# Designing a minibinder against a DUF3310 domain-containing protein

The binder covers a mostly helical face of its target, a DUF3310 domain-containing protein. This surface combines a patch of aliphatic side chains, an adjacent tryptophan and tyrosine, and several positively charged residues.

Target sequence: MNYSMNGTEQENALMPKDNVNHPDHYTQGGVECIDAITAATVNKTGIEAVCVANVIKYLWRYELKNGEEDVRKAQWYLNRLVAELEKQHESGN

Starting binder, 64 residues: MTKTAKEYFEEGIALFKEEIEEKGLDPDDEYGEPEMAIFSFEYFSKNGGDLIDFMILFDEWWDN

The two are predicted to dock like this:
Amino acid sequence: MNYSMNGTEQENALMPKDNVNHPDHYTQGGVECIDAITAATVNKTGIEAVCVANVIKYLWRYELKNGEEDVRKAQWYLNRLVAELEKQHESGN
Amino acid sequence: MTKTAKEYFEEGIALFKEEIEEKGLDPDDEYGEPEMAIFSFEYFSKNGGDLIDFMILFDEWWDN
């Protein structure tokens, strides 16, 4: 860990700060968006990891936020991931 | 280590915008959120930042 998070506010939707009770039925059970991202990216690095993370983020929230626009952002990241994997296969050098 | 994760994040954003300007383009008009996220994450992770911290910082920055 090369840095400190002490000065960072924890109020964004990816990391709920207050979890006294399960705030909602569809968010309880210990699976929040950030937990799903963590599990999906545990063995990934670089561009692959950030693409997977953003695909999950935008597919997780689109009904509550920007609808089709968020799905299109997820599509962009998925296409970018495909391109990255194709580049790795073509660079079989 | 004196820099915070937020400081490294902000440096990555600034470097992305500078690169766009060096190409003679307007960074406010010539990039989307995904392009900025990819570039700035590469800088953030190069300086030891992890993906989860980046996702929290970028979500707060871009969505508001």
């Amino acid at each position: 860990m090369n840095y400190s998070m002490n000065g960072t506010e924890q109020e964004n939707a990816l990391m709920p700060k207050d979890n006294v009770n399960h705030p909602d039925h569809y968010t309880q059970g210990g699976v929040e968006c950030i937990d799903a991202i963590t599990a999906a990216t545990v063995n990934k690095t670089g561009i692959e990891a950030v693409c997977v993370a953003n695909v999950i983020k935008y597919l997780w929230r689109y009904e509550l936020k920007n609808g089709e626009e968020d799905v299109r952002k997820a599509q962009w990241y998925l296409n970018r991931l495909v391109a990255e994997l194709e580049k790795q296969h073509e660079s079989g050098n | 280590m004196t820099k915070t994760a937020k400081e490294y994040f902000e440096e990555g954003i600034a470097l992305f915008k500078e690169e766009i300007e060096e190409k003679g383009l307007d960074p406010d008009d010539e990039y989307g959120e995904p392009e900025m996220a990819i570039f700035s994450f590469e800088y953030f992770s190069k300086n030891g930042g992890d993906l989860i911290d980046f996702m929290i910082l970028f979500d707060e920055w871009w969505d508001n």

The binder's helix 2 lies against target I47, V50, W76 and Y77, while helix 3 covers target V50 and A53 and reaches K57 and R61. All structures and binding effects here are computed, not measured in a laboratory. Swaps always refer to binder residues.

## 1. D59Y and D63E

In binder helix 3, D59 and D63 both form salt bridges with target K57 and R61. Replacing them is predicted to diminish binding. Y59 rests against target K57 and hydrogen-bonds to R61, while E63 pairs with target K65. Lost charge pairing with K57 and R61 is a likely cost.

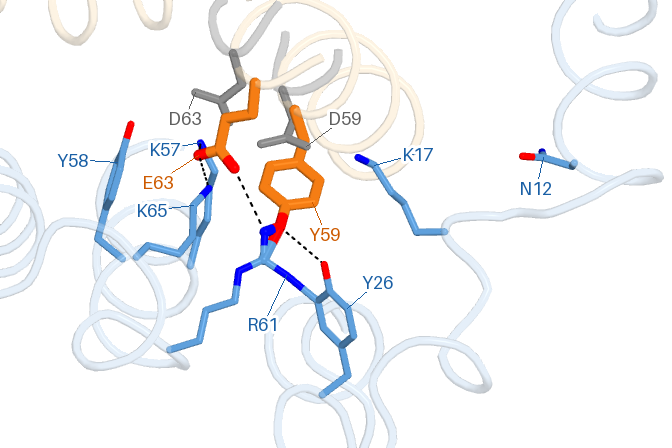
D59Y and D63E, with old side chains gray, new ones orange, and target residues, including K57, R61 and K65, blue. These views use one predicted model apiece and draw its polar contacts as dashes; a bond that most other predictions lack is treated as absent in the text.

## 2. P34S and F44A

In binder helix 2, P34 sits against target W76 and Y77, while F44 has no consistent target partner. The predicted effect is strongly negative, and the binder cannot be placed reliably. Serine may cover the aromatic rings poorly, or removing phenylalanine may weaken the binder's fold.

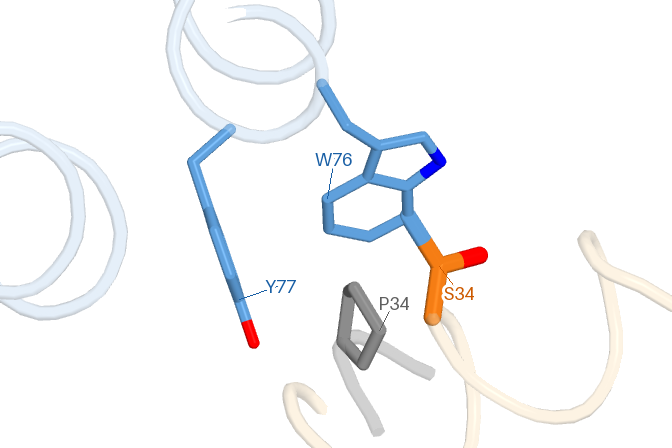
P34S beside target W76 and Y77.

## 3. K17Y and S45E

Neither K17 in binder helix 1 nor S45 in helix 2 steadily touches the target. This variant is computed to be favorable, and both swaps are carried forward. E45 hydrogen-bonds to the backbone of target G46, while Y17 stays off the interface. The binder shifts, and its D63 loses target R61. Glutamate's reach to the target loop may explain the gain, though neither swap is tested alone.

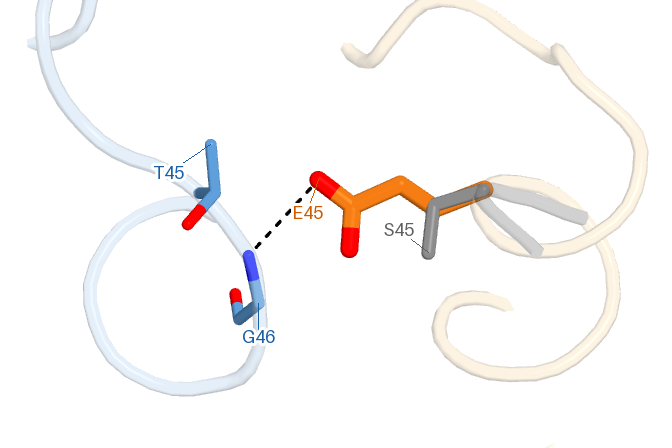
S45E near target T45 and G46.

## 4. Y31H and E45D

Binder loop residue Y31 leans on target W76, and E45 bonds to target G46. Predicted binding is essentially unchanged, so neither swap is kept. H31 still meets W76, but the shorter D45 only grazes G46. Binder F54 gains contact with target V50 and D63 regains R61, perhaps compensating, although binder I38 loses target R80.

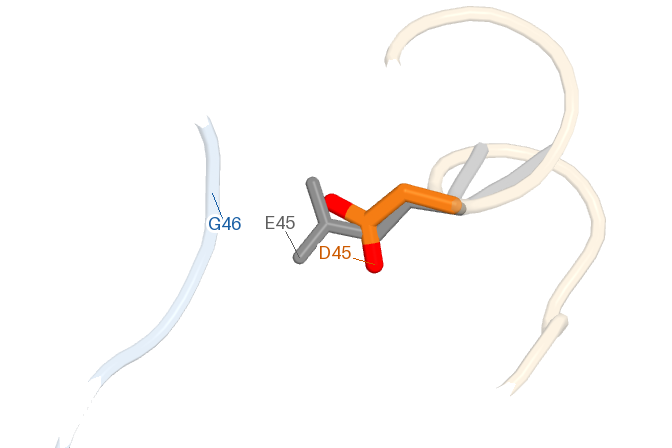
E45D near target G46, with the old binder laid onto the new pose.

## 5. Y31F and M55Q

Binder Y31 touches target W76, and M55 in helix 3 lies across target A53, N54 and K57. The predicted effect is negative. F31 loses steady contact, and Q55 trades packing for a hydrogen bond to N54. Binder E42 also leaves target I47, and D59 loses its salt bridge to R61. These losses may outweigh new contacts from binder E33 to target K57 and Y58.

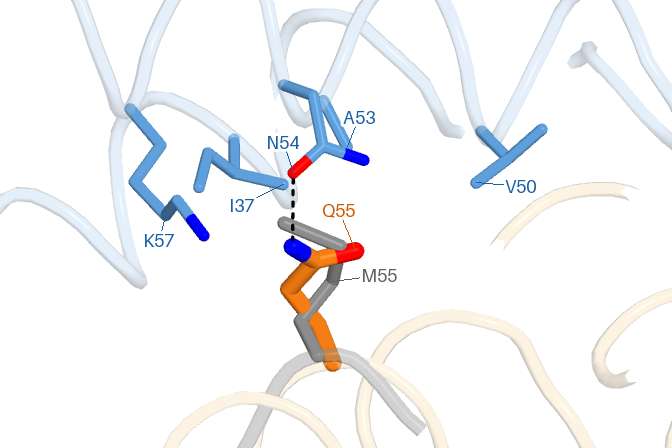
M55Q among target A53, N54 and K57.

## 6. F9L and P34N

F9 in binder helix 1 has no steady target contact, while P34 rests on target W76 and Y77. The pair is predicted to boost binding and joins the best design so far. N34 keeps the aromatic contacts and hydrogen-bonds to the backbone of target K73, a residue that binder Y31 now touches too. L9 remains off the interface. Unlike proline, asparagine can donate hydrogen bonds, a plausible source of the gain.

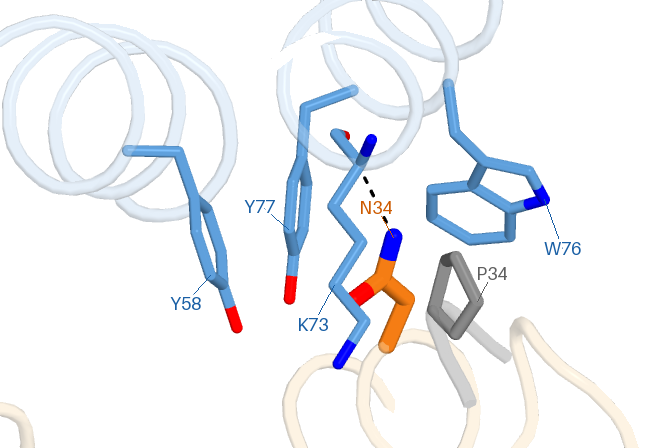
P34N with target Y58, K73, W76 and Y77.

## 7. P27L and I38V

Binder loop residue P27 lacks a regular target partner, and I38 in helix 2 touches target I47, W76 and Y77. The change is computed to be favorable, and both swaps are kept. V38 retains I47 and W76 but not Y77, while L27 finds no partner. Valine may fit more comfortably, or leucine may alter the loop; the contacts alone do not explain the gain.

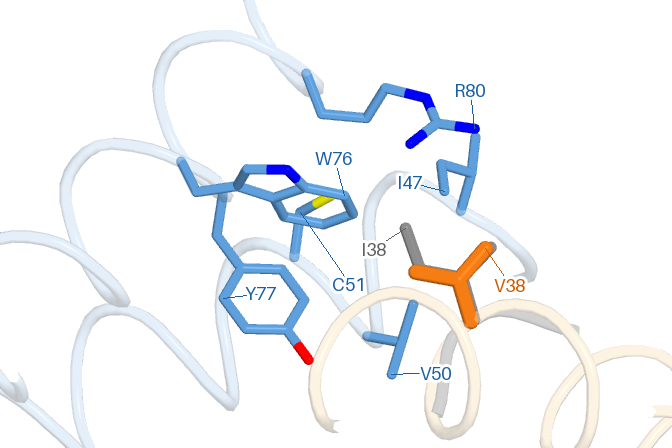
I38V near target I47, W76 and Y77.

## 8. N34Q and M55S

Binder N34 bonds to the target K73 backbone beside W76 and Y77, and M55 covers target A53, N54 and K57. These swaps are predicted to diminish binding sharply. No dependable binding arrangement emerges. Glutamine may place its amide too far out, and serine may be too short to replace methionine.

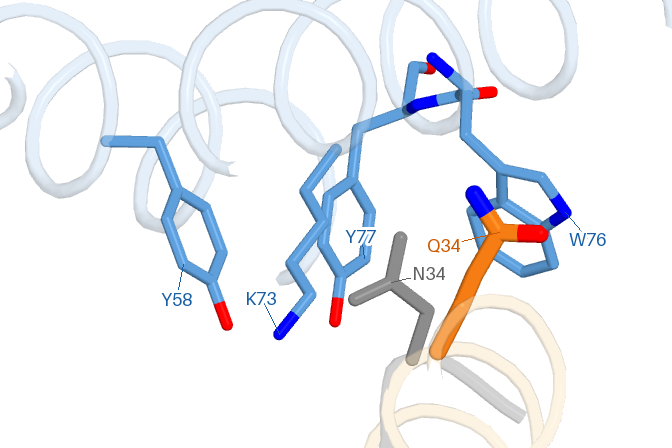
N34Q near target K73, W76 and Y77, with the variant laid onto the earlier design's pose.

## 9. F41L and M55R

F41 in binder helix 2 covers target G46 and V50, while M55 spans target A53, N54 and K57. The variant is computed to be highly unfavorable, and its placement is uncertain. Leucine lacks the broad ring, and arginine may be repelled by target K57; either could be responsible.

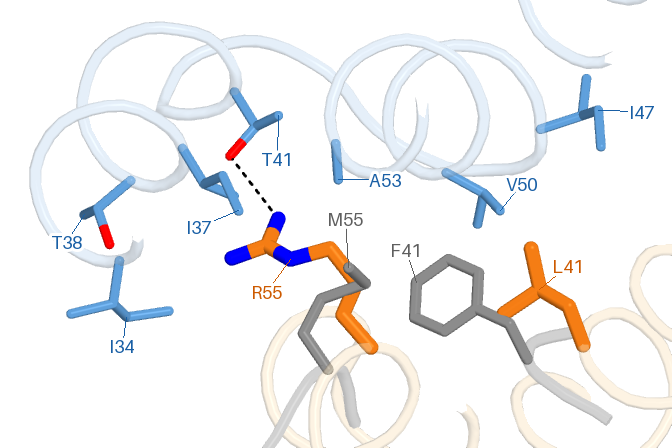
M55R and F41L with target I47, V50 and A53.

## 10. E45D and F54M

Binder E45 bonds to the target G46 backbone, and F54 in helix 3 just brushes target V50. Here the predicted effect is strongly negative, with no trustworthy model of the complex. E45D is tolerated in variant 4, so suspicion falls on F54M, which might disturb the binder's own core.

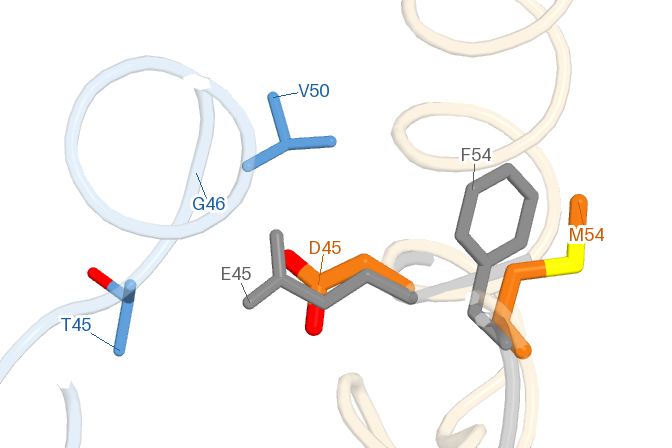
E45D and F54M near target T45, G46 and V50, with the variant laid onto the earlier design's pose.

## 11. N34P and V38I

These swaps restore starting residues where binder N34 meets target K73, W76 and Y77, and V38 meets I47 and W76. They are predicted to diminish binding greatly. P34 and I38 both touch W76 and Y77, but the backbone hydrogen bond disappears. The binder shifts, separating its E30 from target R72 and its Y31 from K73. Since L9 and L27 remain, those leucines alone seem insufficient for the earlier gains.

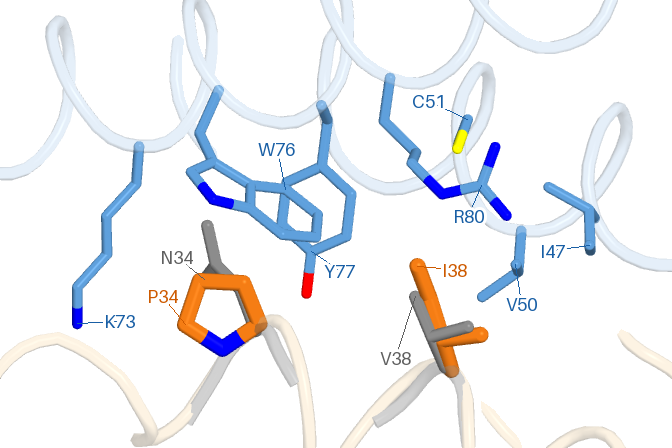
V38I and N34P with target I47, K73, W76 and Y77.

## 12. V38K and L51I

Binder V38 touches target I47 and W76, while L51 in helix 3 nestles among target T41, A49, V50 and A53. The combination is computed to be very unfavorable and yields no reliable pose. Lysine would bring charge into a nonpolar site, and isoleucine's branch near the backbone may fit poorly where leucine sits.

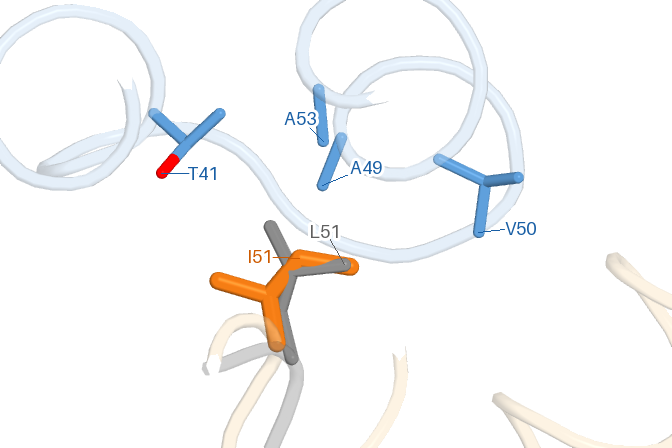
L51I among target T41, A49, V50 and A53.

## 13. Y31P and M55E

Binder Y31 now lies against target R72, K73 and W76, and M55 against A53, N54 and K57. The predicted effect is large and negative. E55 touches A53, hydrogen-bonds to N54 and pairs with K57, but P31 has no lasting contact. The binder moves, its E30 losing target R72 and its N34 losing K73. The new salt bridge apparently cannot offset the disengaged loop.

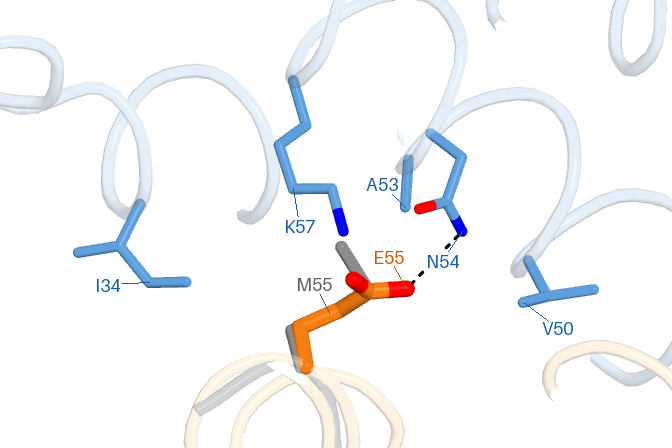
M55E near target A53, N54 and K57, with the old binder laid onto the new pose.

## 14. Y31F and N34P

Binder Y31 and N34 both contact target K73 and W76. Swapping them is predicted to diminish binding substantially. P34 keeps target W76 and Y77 but lacks the K73 bond, and F31 disengages. In the shifted pose, binder Y8 reaches target Y3, while E30 loses target R72. This suggests that N34 helps seat the preceding loop.

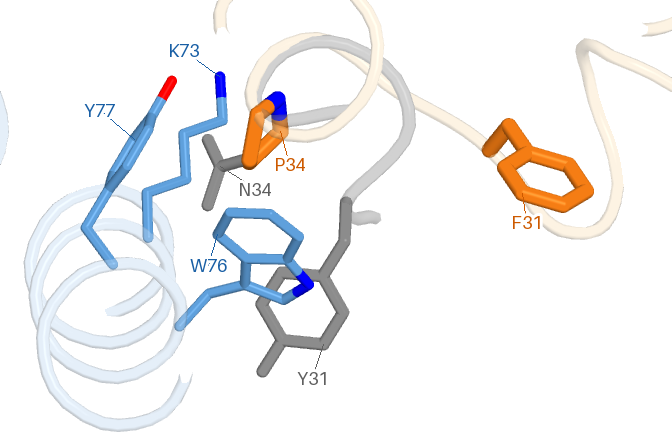
N34P and Y31F near target K73, W76 and Y77, with the old binder laid onto the new pose.

## 15. Y31F and M55Q

The swaps of variant 5 return, now with binder Y31 on target R72, K73 and W76, and M55 still on A53, N54 and K57. The predicted effect is about neutral, and the best design so far stands. F31 keeps tyrosine's partners, while Q55 touches A53 and bonds to N54. Binder D59 gains packing against target K57, and D63 loses K65. The intervening swaps, perhaps P34N especially, seem to make the interface more tolerant.

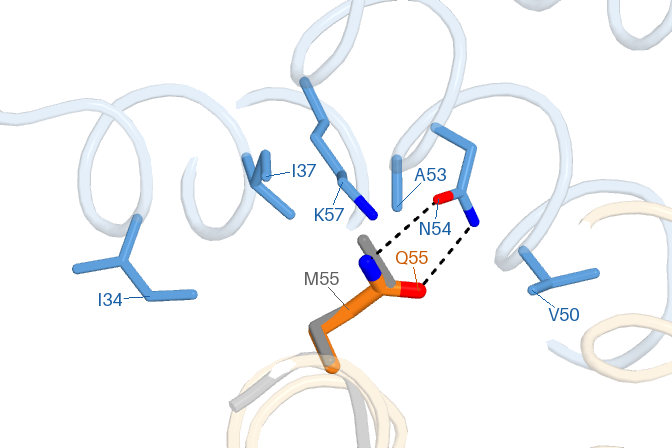
M55Q beside target A53, N54 and K57.

## 16. N34V and D63Q

Binder N34 bonds to the target K73 backbone, and D63 pairs with target K65. This variant is computed to be markedly unfavorable. V34 meets target W76, Y77 and R80, while Q63 has no steady partner. The binder repositions, its E33 gaining target Y77 and its E35 gaining R80, but its loop loses R72 and K73. Nonpolar contact at position 34 may be insufficient, though the lost charge at 63 could also matter.

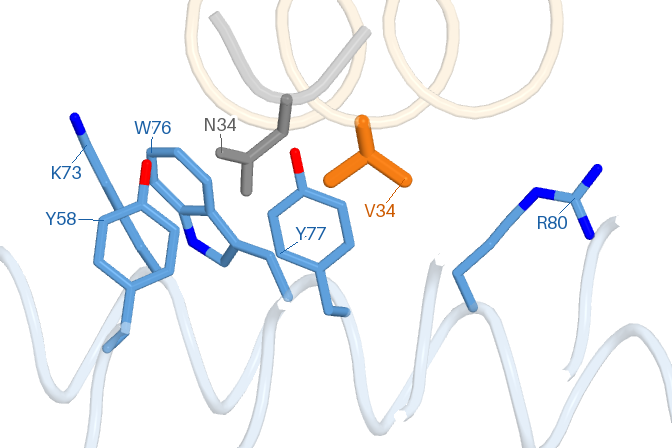
N34V with target K73, W76, Y77 and R80.

## 17. N34P and M55Q

Binder N34 engages target K73, W76 and Y77, and M55 covers target A53, N54 and K57. The pair is predicted to diminish binding steeply. Q55 makes the same contacts as in variant 15. P34 lacks the K73 bond, binder E30 loses target R72, and Y31 leaves K73 and W76. The comparison points to N34P as the likelier cause.

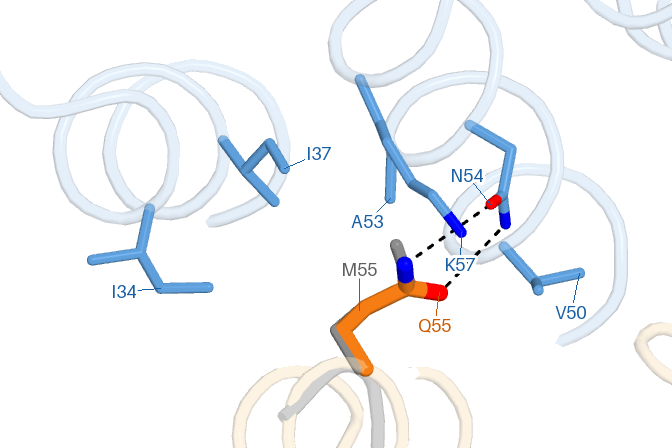
M55Q near target V50, A53, N54 and K57.

## What this target wants from a binder

The overall best is variant 7, carrying F9L, K17Y, P27L, P34N, I38V and S45E. Together they are predicted to boost binding greatly over the start, with a confidently modelled interface.

Final binder: MTKTAKEYLEEGIALFYEEIEEKGLDLDDEYGENEMAVFSFEYFEKNGGDLIDFMILFDEWWDN

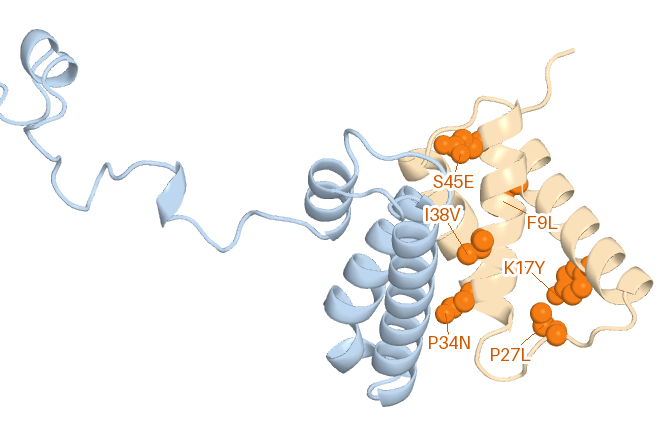
The final complex, with the target pale blue, the binder pale orange, and side chains that differ from the start as orange spheres.

The predictions favor asparagine at binder position 34, where it both touches target W76 and Y77 and bonds to the K73 backbone. In the preceding loop, they favor an aromatic residue at 31, with E30 paired to target R72.

Nonpolar binder residues carry the center: V38 on target I47 and W76, F41 and L51 around V50, I52 on target I34 and T38, and M55 across A53, N54 and K57. Glutamine can serve at 55, depending on context. Acidic binder residues line the edges, with E33, D59 and D63 meeting the target's lysines and R61, and E45 reaching the G46 backbone.

The predictions argue against replacing N34, putting proline at 31, placing positive charge at 38 or 55, removing the acids of helix 3, or giving up F54. Because the swaps come in pairs, each of these single-position preferences remains an inference.